User: How can a small helical binder cover a site where greasy and aromatic side chains lie among charged ones that prefer water? The target is an antitoxin SocA-like Panacea domain-containing protein.

Target sequence: MSVTALQAAKHACEASGWKLTNLQLQKILYIAQMVYAGKNEGKRLISGGDFEAWDYGPVLPSLYHRVSAFGSSPIKNVFHGVEEIDDTEVADFIAKAAKELSSVQPFRLVEYVHDKHSAWHKHYHPGVRGITIPHESVIEENKSRAKAQKAKTANAKA

Starting minibinder: QEDESEFTFLTIRKKLSSEKEDKKLLRKQYNRVKAEAEGKSEEEIKAAMEEEDENFDYKKALKELLEAFDRSMKNQ

Co-folded model of the target and the binder:
């Protein structure tokens, strides 16, 4: 079951102890969406709009604007009244992503989502605003990365 | 395939790379952004990205990069 961007953001921030900046939040939610698609037949984790290809990677514009007042500082709770996520599996998935990736250097996350095989790289064009990243491309990125991970796992066992 | 209580791609390849690679990436990104802001040529930007500095202040650079990100986003 999909959730709204605000529900996902609230839960991610709670799970990470309210230490995420806007940059971290956007990248973590994108990565969660991309990984989720592979496990759930291409279904969206987050509903209500597609990520856009901005200079520093995928961004959900409405979420960006909700938290933009914090600038580069950790996000404080601006999610009062945002409904909790009912689906325990979805909530746990988002929480796991937030907890694991919150300790990653933020621009390492930017490099990850900028990869030459990523959905962002496929669609991004400098100087062009509002480029939507089609969910189909998010699914393609998942498949590409899953194949690469299988190859590394096979090599480690050899 | 591996049971690590989910999320996965081997939970983003066990939280992406060594600390040394993270520091190198941060330095390269900081030098790039600074050179771009100073109006340097593409050749000068490439050179700046490869510069090493034993006294590089990673904490300050991270803060300045986050602030540059914020400024960039306000112009989108």

Advisor: It has to bury nonpolar surface without stranding charges. All structures and binding outcomes here are computed, not measured.

User: Rate Glu4Gln as an edit to the binder.

Advisor: Neutral, the predictions suggest. Neither side chain at this loop position holds a steady target contact, so the charge seems dispensable. The starting design remains the current lead.

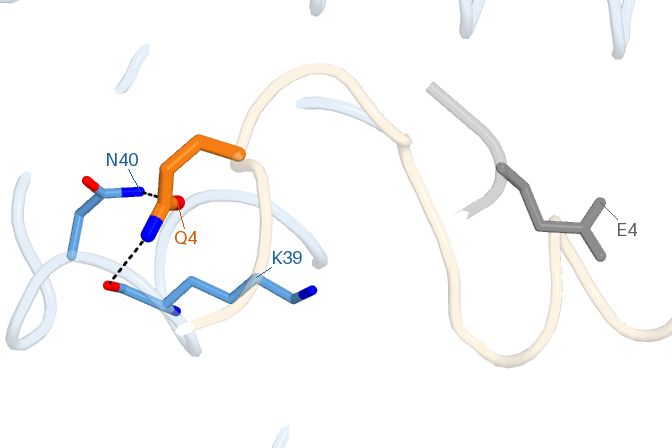
Glu4Gln near target Lys39 and Asn40, with the old side chain gray, the new orange and target residues blue. The close-ups each come from a single predicted structure, whose polar contacts are dashed; a bond that most other predictions lack is treated as absent in the text.

User: Is Phe9Trp/Ile12Met neutral for binding?

Advisor: No, it's predicted to help, and becomes the current lead. In helix 1, binder Phe9 lay against target Met34, Val35, Asn142, Arg145 and Ala146; Trp9, whose ring can donate a hydrogen bond, instead bonds to and touches target Gln149. Met12 gives up Ile12's contacts with target Ile31, Leu101 and Tyr112. The binder also shifts, so neither edit earns separate credit.

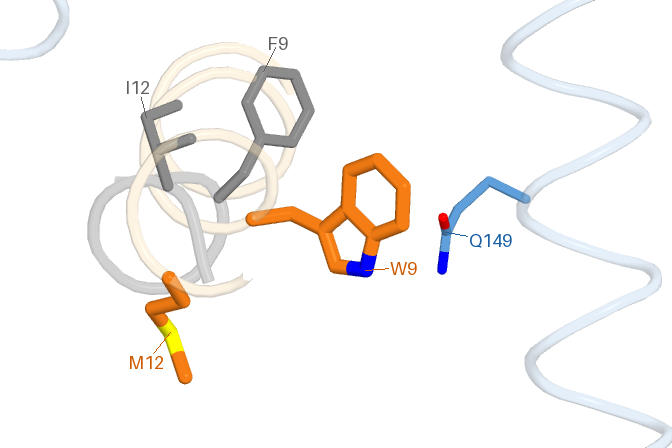
Phe9Trp/Ile12Met with target Gln149.

User: I need a candidate at least as good as the current lead. Does Asp3Ile clear that bar?

Advisor: No, it's predicted to fall short. Binder Asp3 forms a salt bridge from its loop to target Lys39. Isoleucine cannot, which may explain why this candidate has no reliable placement.

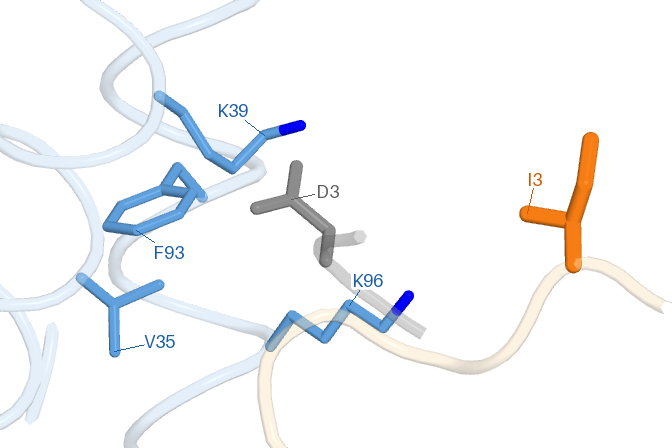
Asp3Ile overlaid near target Val35, Lys39 and Lys96.

User: How does Asp70Gln rate?

Advisor: Harmful, by prediction. Binder Asp70, in helix 4, rests against target Gly71, and with glutamine the binding mode is uncertain. Short length or negative charge may matter there.

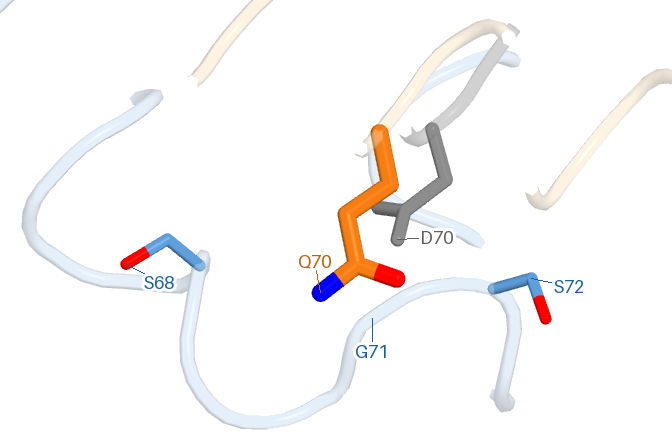
Asp70Gln with target Ser68, Gly71 and Ser72.

User: Is Met73Ile a neutral change?

Advisor: No, the predicted loss is large. Binder Met73 nestles against target Leu23, Trp54 and Tyr64, and the candidate finds no convincing fit. Isoleucine is also greasy, but its branching near the backbone may suit this helical spot poorly.

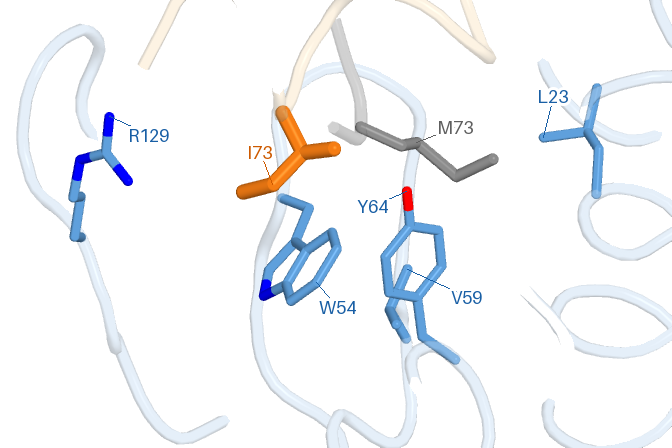
Met73Ile overlaid near target Leu23, Trp54 and Tyr64.

User: Does Leu25Tyr/Asp70Asn match the current lead?

Advisor: No, it's expected to fall far short. Binder Leu25, in helix 2, touches target Phe107, Arg108 and Glu111, while Asp70 meets target Gly71. No dependable complex emerges; either the bulkier ring or the lost charge could be responsible.

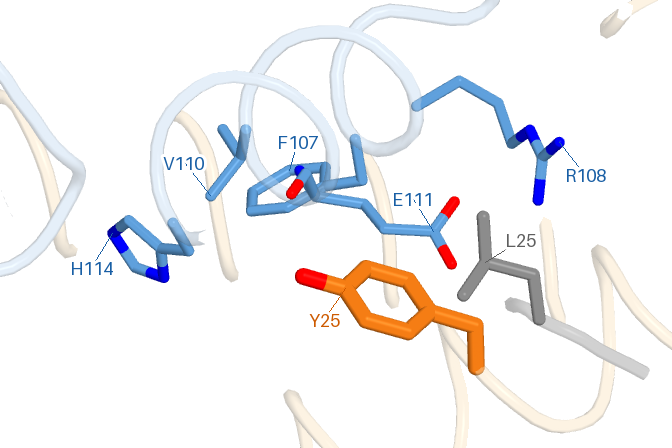
Leu25Tyr with target Phe107, Arg108 and Glu111.

User: Rate Trp9Leu/Met73Ala.

Advisor: Neutral in the predictions, so neither edit is kept. Binder Leu9 still touches target Gln149, without the hydrogen bond. Ala73 keeps target Trp54 and Tyr64 but loses Leu23, suggesting that this position accepts shrinking more readily than branching.

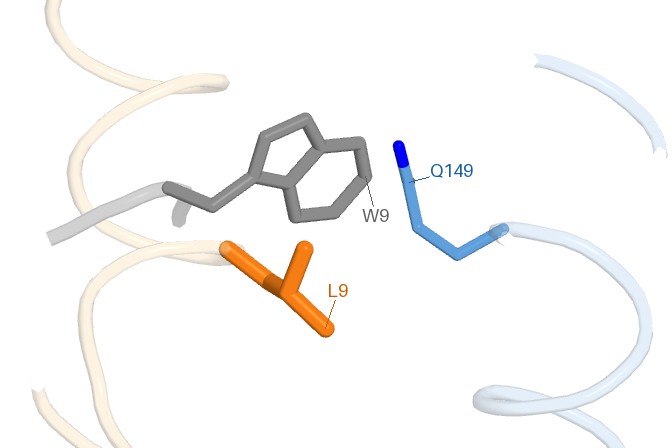
Trp9Leu with target Gln149.

User: Does Asp70Arg/Gln76Phe leave binding unchanged?

Advisor: No, it's computed to be much worse. Arginine reverses the charge beside target Gly71. Binder Gln76 lies against target Trp54 and Asp55 and hydrogen-bonds to Asp55's backbone, which a phenylalanine side chain cannot do. Either change might explain the unresolved placement.

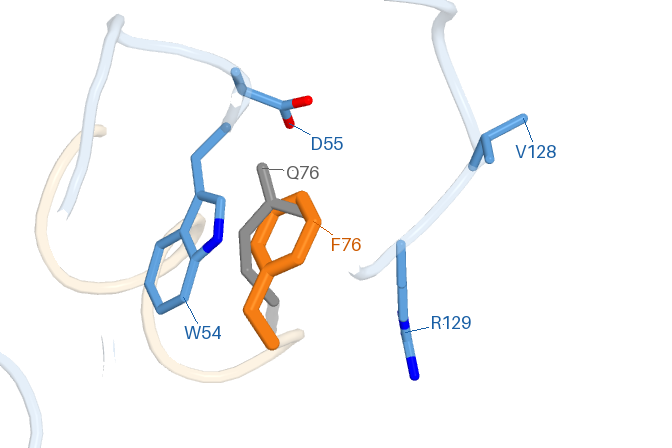
Gln76Phe with target Trp54, Asp55 and Arg129.

User: Does Lys14Trp/Gln29Lys clear the bar?

Advisor: Yes, it's predicted to match the current lead, which stays. Binder Lys14 touched target Val104; Trp14 adds Leu101, Arg108, Leu109 and Tyr112. Binder position 29 trades a hydrogen bond to target Phe107's backbone for a salt bridge with Glu111. The contacts don't explain why nothing is gained.

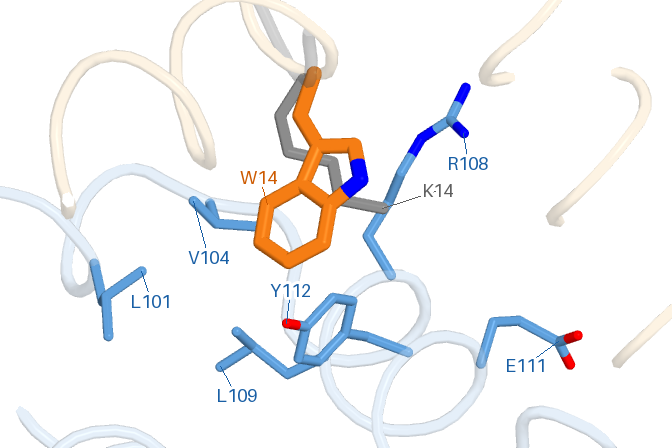
Lys14Trp with target Leu101, Val104 and Tyr112.

User: How would you rate Asp22Phe/Gln76Thr?

Advisor: Very harmful, as modelled, with no trustworthy pose. Binder position 22 can no longer form its salt bridge with target Arg108, and the shorter Thr76 may not reach target Asp55's backbone. Their effects can't be separated.

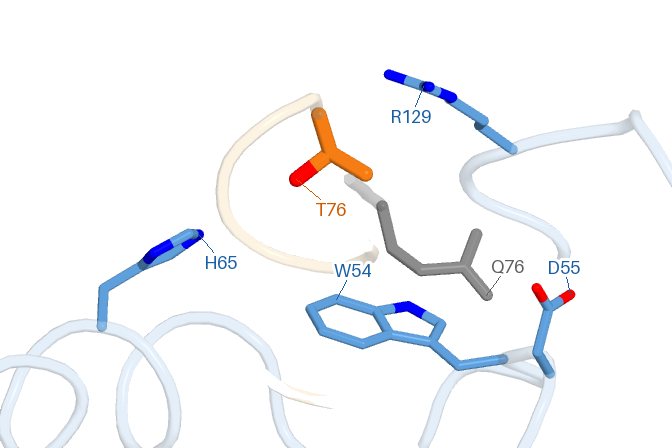
Gln76Thr with target Trp54, Asp55 and Arg129.

User: Is Glu4Trp/Met73Tyr neutral?

Advisor: No, it's predicted to be detrimental, and its placement is unclear. Binder Glu4 only grazes target Lys96, whereas Met73 sits against target Leu23, Trp54 and Tyr64, making tyrosine the likelier cause.

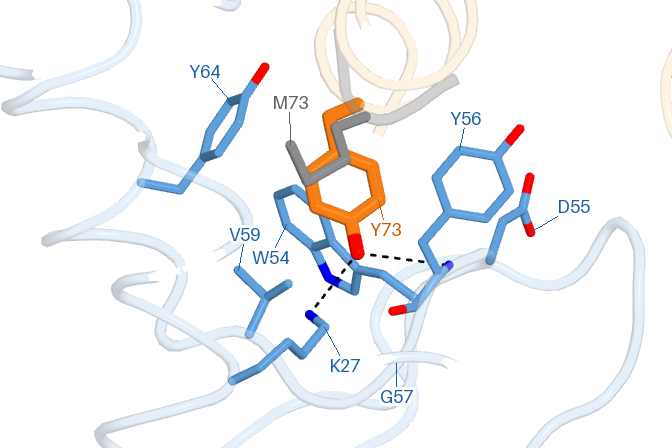
Met73Tyr with target Trp54, Tyr56 and Tyr64.

User: Is Phe7Ala/Leu10Trp at least as good as the current lead?

Advisor: No, predicted binding is weaker, with no settled pose. Binder Phe7 covers target Val35, Phe93 and Ala97, and Leu10 meets target Leu101 and Tyr112. Alanine may leave nonpolar surface bare, or tryptophan may crowd it.

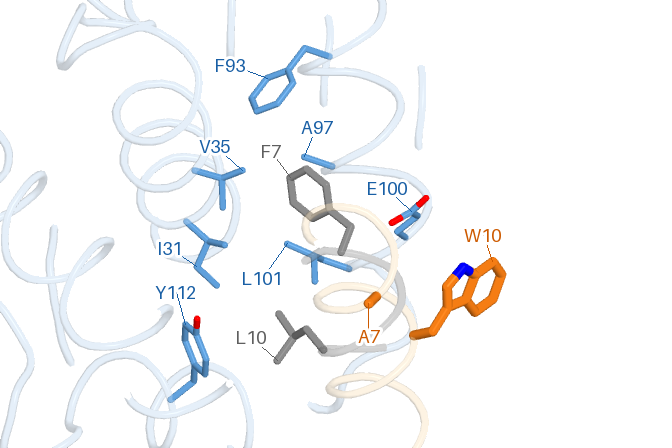
Phe7Ala/Leu10Trp overlaid near target Val35, Phe93, Leu101 and Tyr112.

User: Rate Met73Tyr alone.

Advisor: Harmful, the predictions say, again without a clear placement. Tyrosine therefore does damage by itself, perhaps because its rigid ring cannot adapt to target Trp54 and Tyr64 as flexible methionine does.

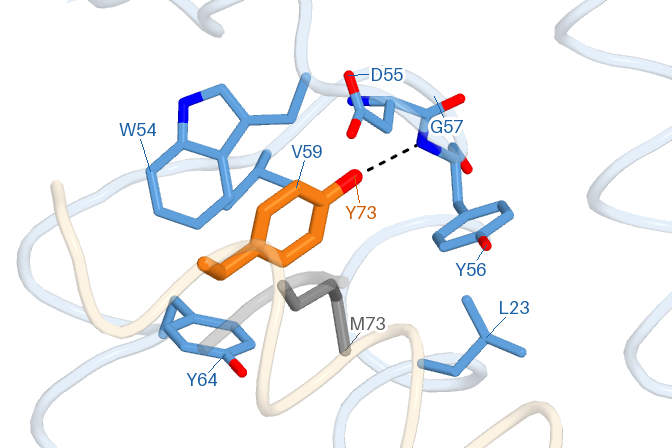
Met73Tyr with target Leu23, Trp54 and Tyr64.

User: Is Leu66Phe/Met73Ala neutral?

Advisor: Yes, it's predicted neutral and isn't carried forward. Binder Leu66 touched target Pro106; Phe66 adds Thr21, Leu23, Ser72 and Phe107. Ala73 again loses target Leu23, and the shifted binder drops backbone hydrogen bonds to target Tyr64 and Arg129. Gains and losses may cancel.

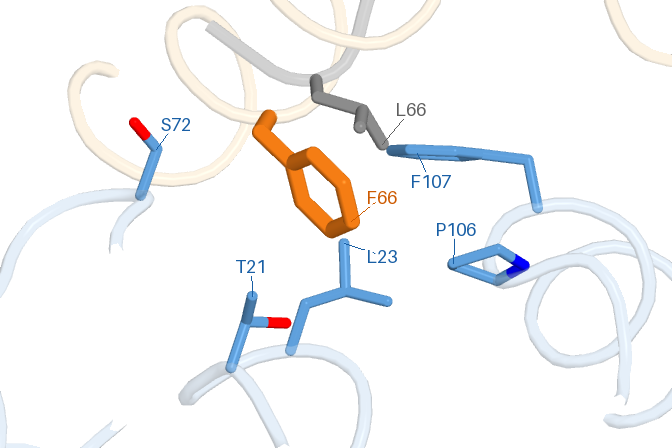
Leu66Phe with target Leu23, Pro106 and Phe107.

User: Does Leu62Tyr clear the bar?

Advisor: Yes, it's predicted to surpass it by far, and becomes the current lead. In helix 4, binder Leu62 touched target Phe107; Tyr62 reaches Pro106 too. Aromatic rings stack well against proline and phenylalanine, a plausible reason for the gain. The pose also shifts, bringing binder Leu10 onto target Glu100 and Met12 onto target Leu101 while Met73 leaves target Trp54, so the benefit may not be wholly local.

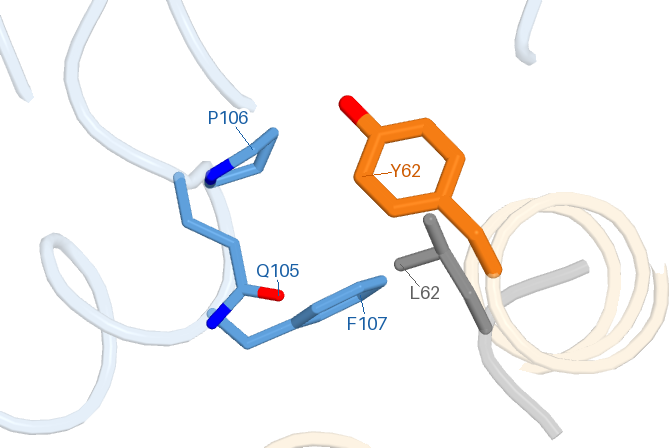
Leu62Tyr with target Gln105, Pro106 and Phe107.

User: Rate Arg13His/Phe69Met.

Advisor: Strongly harmful, by prediction. Binder Arg13 forms a salt bridge with target Glu100 and touches Val104; His13 merely brushes target Arg108. Binder Phe69 contacts target Leu23, Tyr56, Phe107 and Val110, of which Met69 keeps Tyr56 and Val110. The binder also moves, pulling Trp9 off target Ile31 and Ala32. Any of these losses could matter.

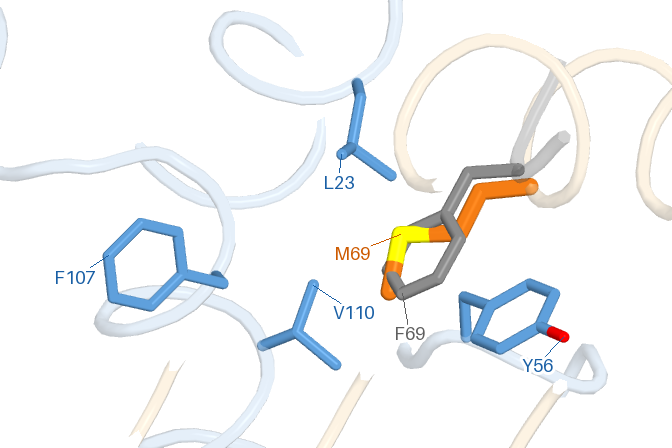
Phe69Met with target Leu23, Tyr56, Phe107 and Val110.

User: Is Asp22Ser/Leu25Glu neutral for binding?

Advisor: No, it's expected to be beneficial, and becomes the current lead. Binder Ser22 keeps the contact and backbone hydrogen bond with target Gln105 but loses the salt bridge to Arg108. Glu25, like leucine, lies against target Phe107, Arg108 and Glu111, now with a like charge near Glu111. Binder Leu16 swaps packing against target Arg108 for a backbone hydrogen bond. These contacts don't readily explain the gain.

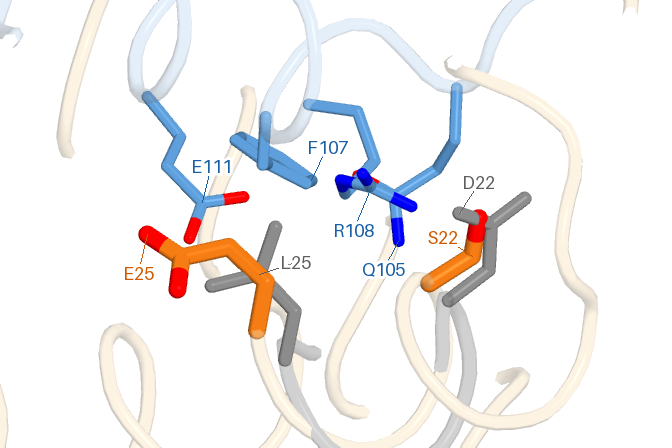
Asp22Ser/Leu25Glu with target Gln105, Phe107, Arg108 and Glu111.

User: Does Leu16Gln/Phe69Asn hold up against the current lead?

Advisor: No, it's predicted to fall far short, with no credible docking. Binder Leu16 covers target Val104 and Tyr112, and Phe69 covers the patch around target Tyr56 and Phe107. Polar amides are costly to bury and probably suit these surfaces poorly.

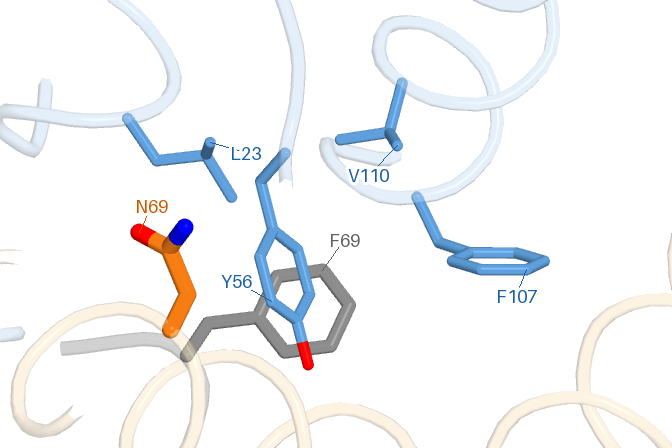
Phe69Asn with target Leu23, Tyr56, Phe107 and Val110.

User: How does Glu21Trp/Lys74Val rate?

Advisor: Very harmful, as computed, and its pose is uncertain. Binder Glu21 only skims target Arg108, and Lys74 bonds to target Tyr64 through its backbone, so the contacts explain little. Valine's poor fit in helices might contribute.

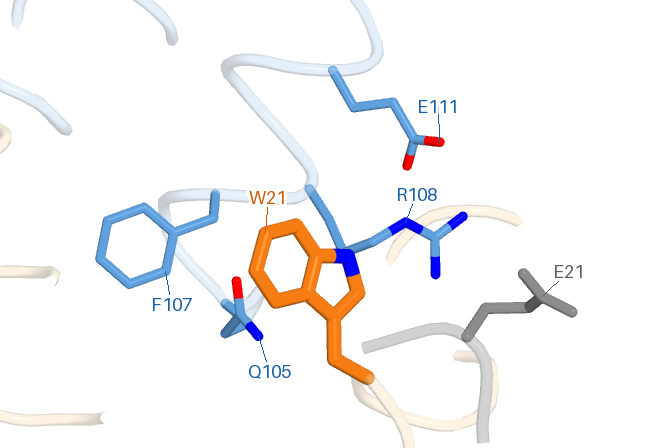
Glu21Trp overlaid near target Gln105, Phe107 and Arg108.

User: Which design is best overall, and what does this target want?

Advisor: The best carries Phe9Trp/Ile12Met/Asp22Ser/Leu25Glu/Leu62Tyr. Its interface is confidently modelled, and it is predicted to bind far better than the start.

Final sequence: QEDESEFTWLTMRKKLSSEKESKKELRKQYNRVKAEAEGKSEEEIKAAMEEEDENFDYKKAYKELLEAFDRSMKNQ

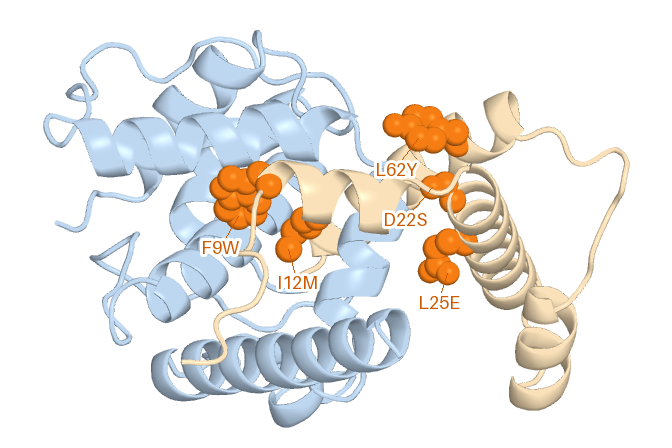
The final complex, with the target pale blue, the binder pale orange and side chains that differ from the start as orange spheres.

The predictions favor aromatic side chains on binder helix 4: Tyr62, the clearest single gain, against target Pro106 and Phe107, and Phe69 against target Leu23, Tyr56, Phe107 and Val110.

Along helix 1 they favor nonpolar coverage. Binder Trp9 ends up on the patch around target Ile31, Val35 and Phe93, Met12 and Leu16 meet target Tyr112, and positive Arg13 pairs with target Glu100. Polar residues suit other spots: binder Ser22 and Glu25 together near target Gln105 and Arg108, Asp70 beside target Gly71, and Gln76 at target Asp55.

They disfavor isoleucine or tyrosine at binder position 73, where methionine serves and alanine seems tolerated, and they disfavor replacing binder Asp3 or Asp70. Replacing binder Phe7, Arg13, Leu16, Phe69 or Gln76 also looks risky, though that evidence comes from paired edits. Extra contacts alone do not assure better predicted binding.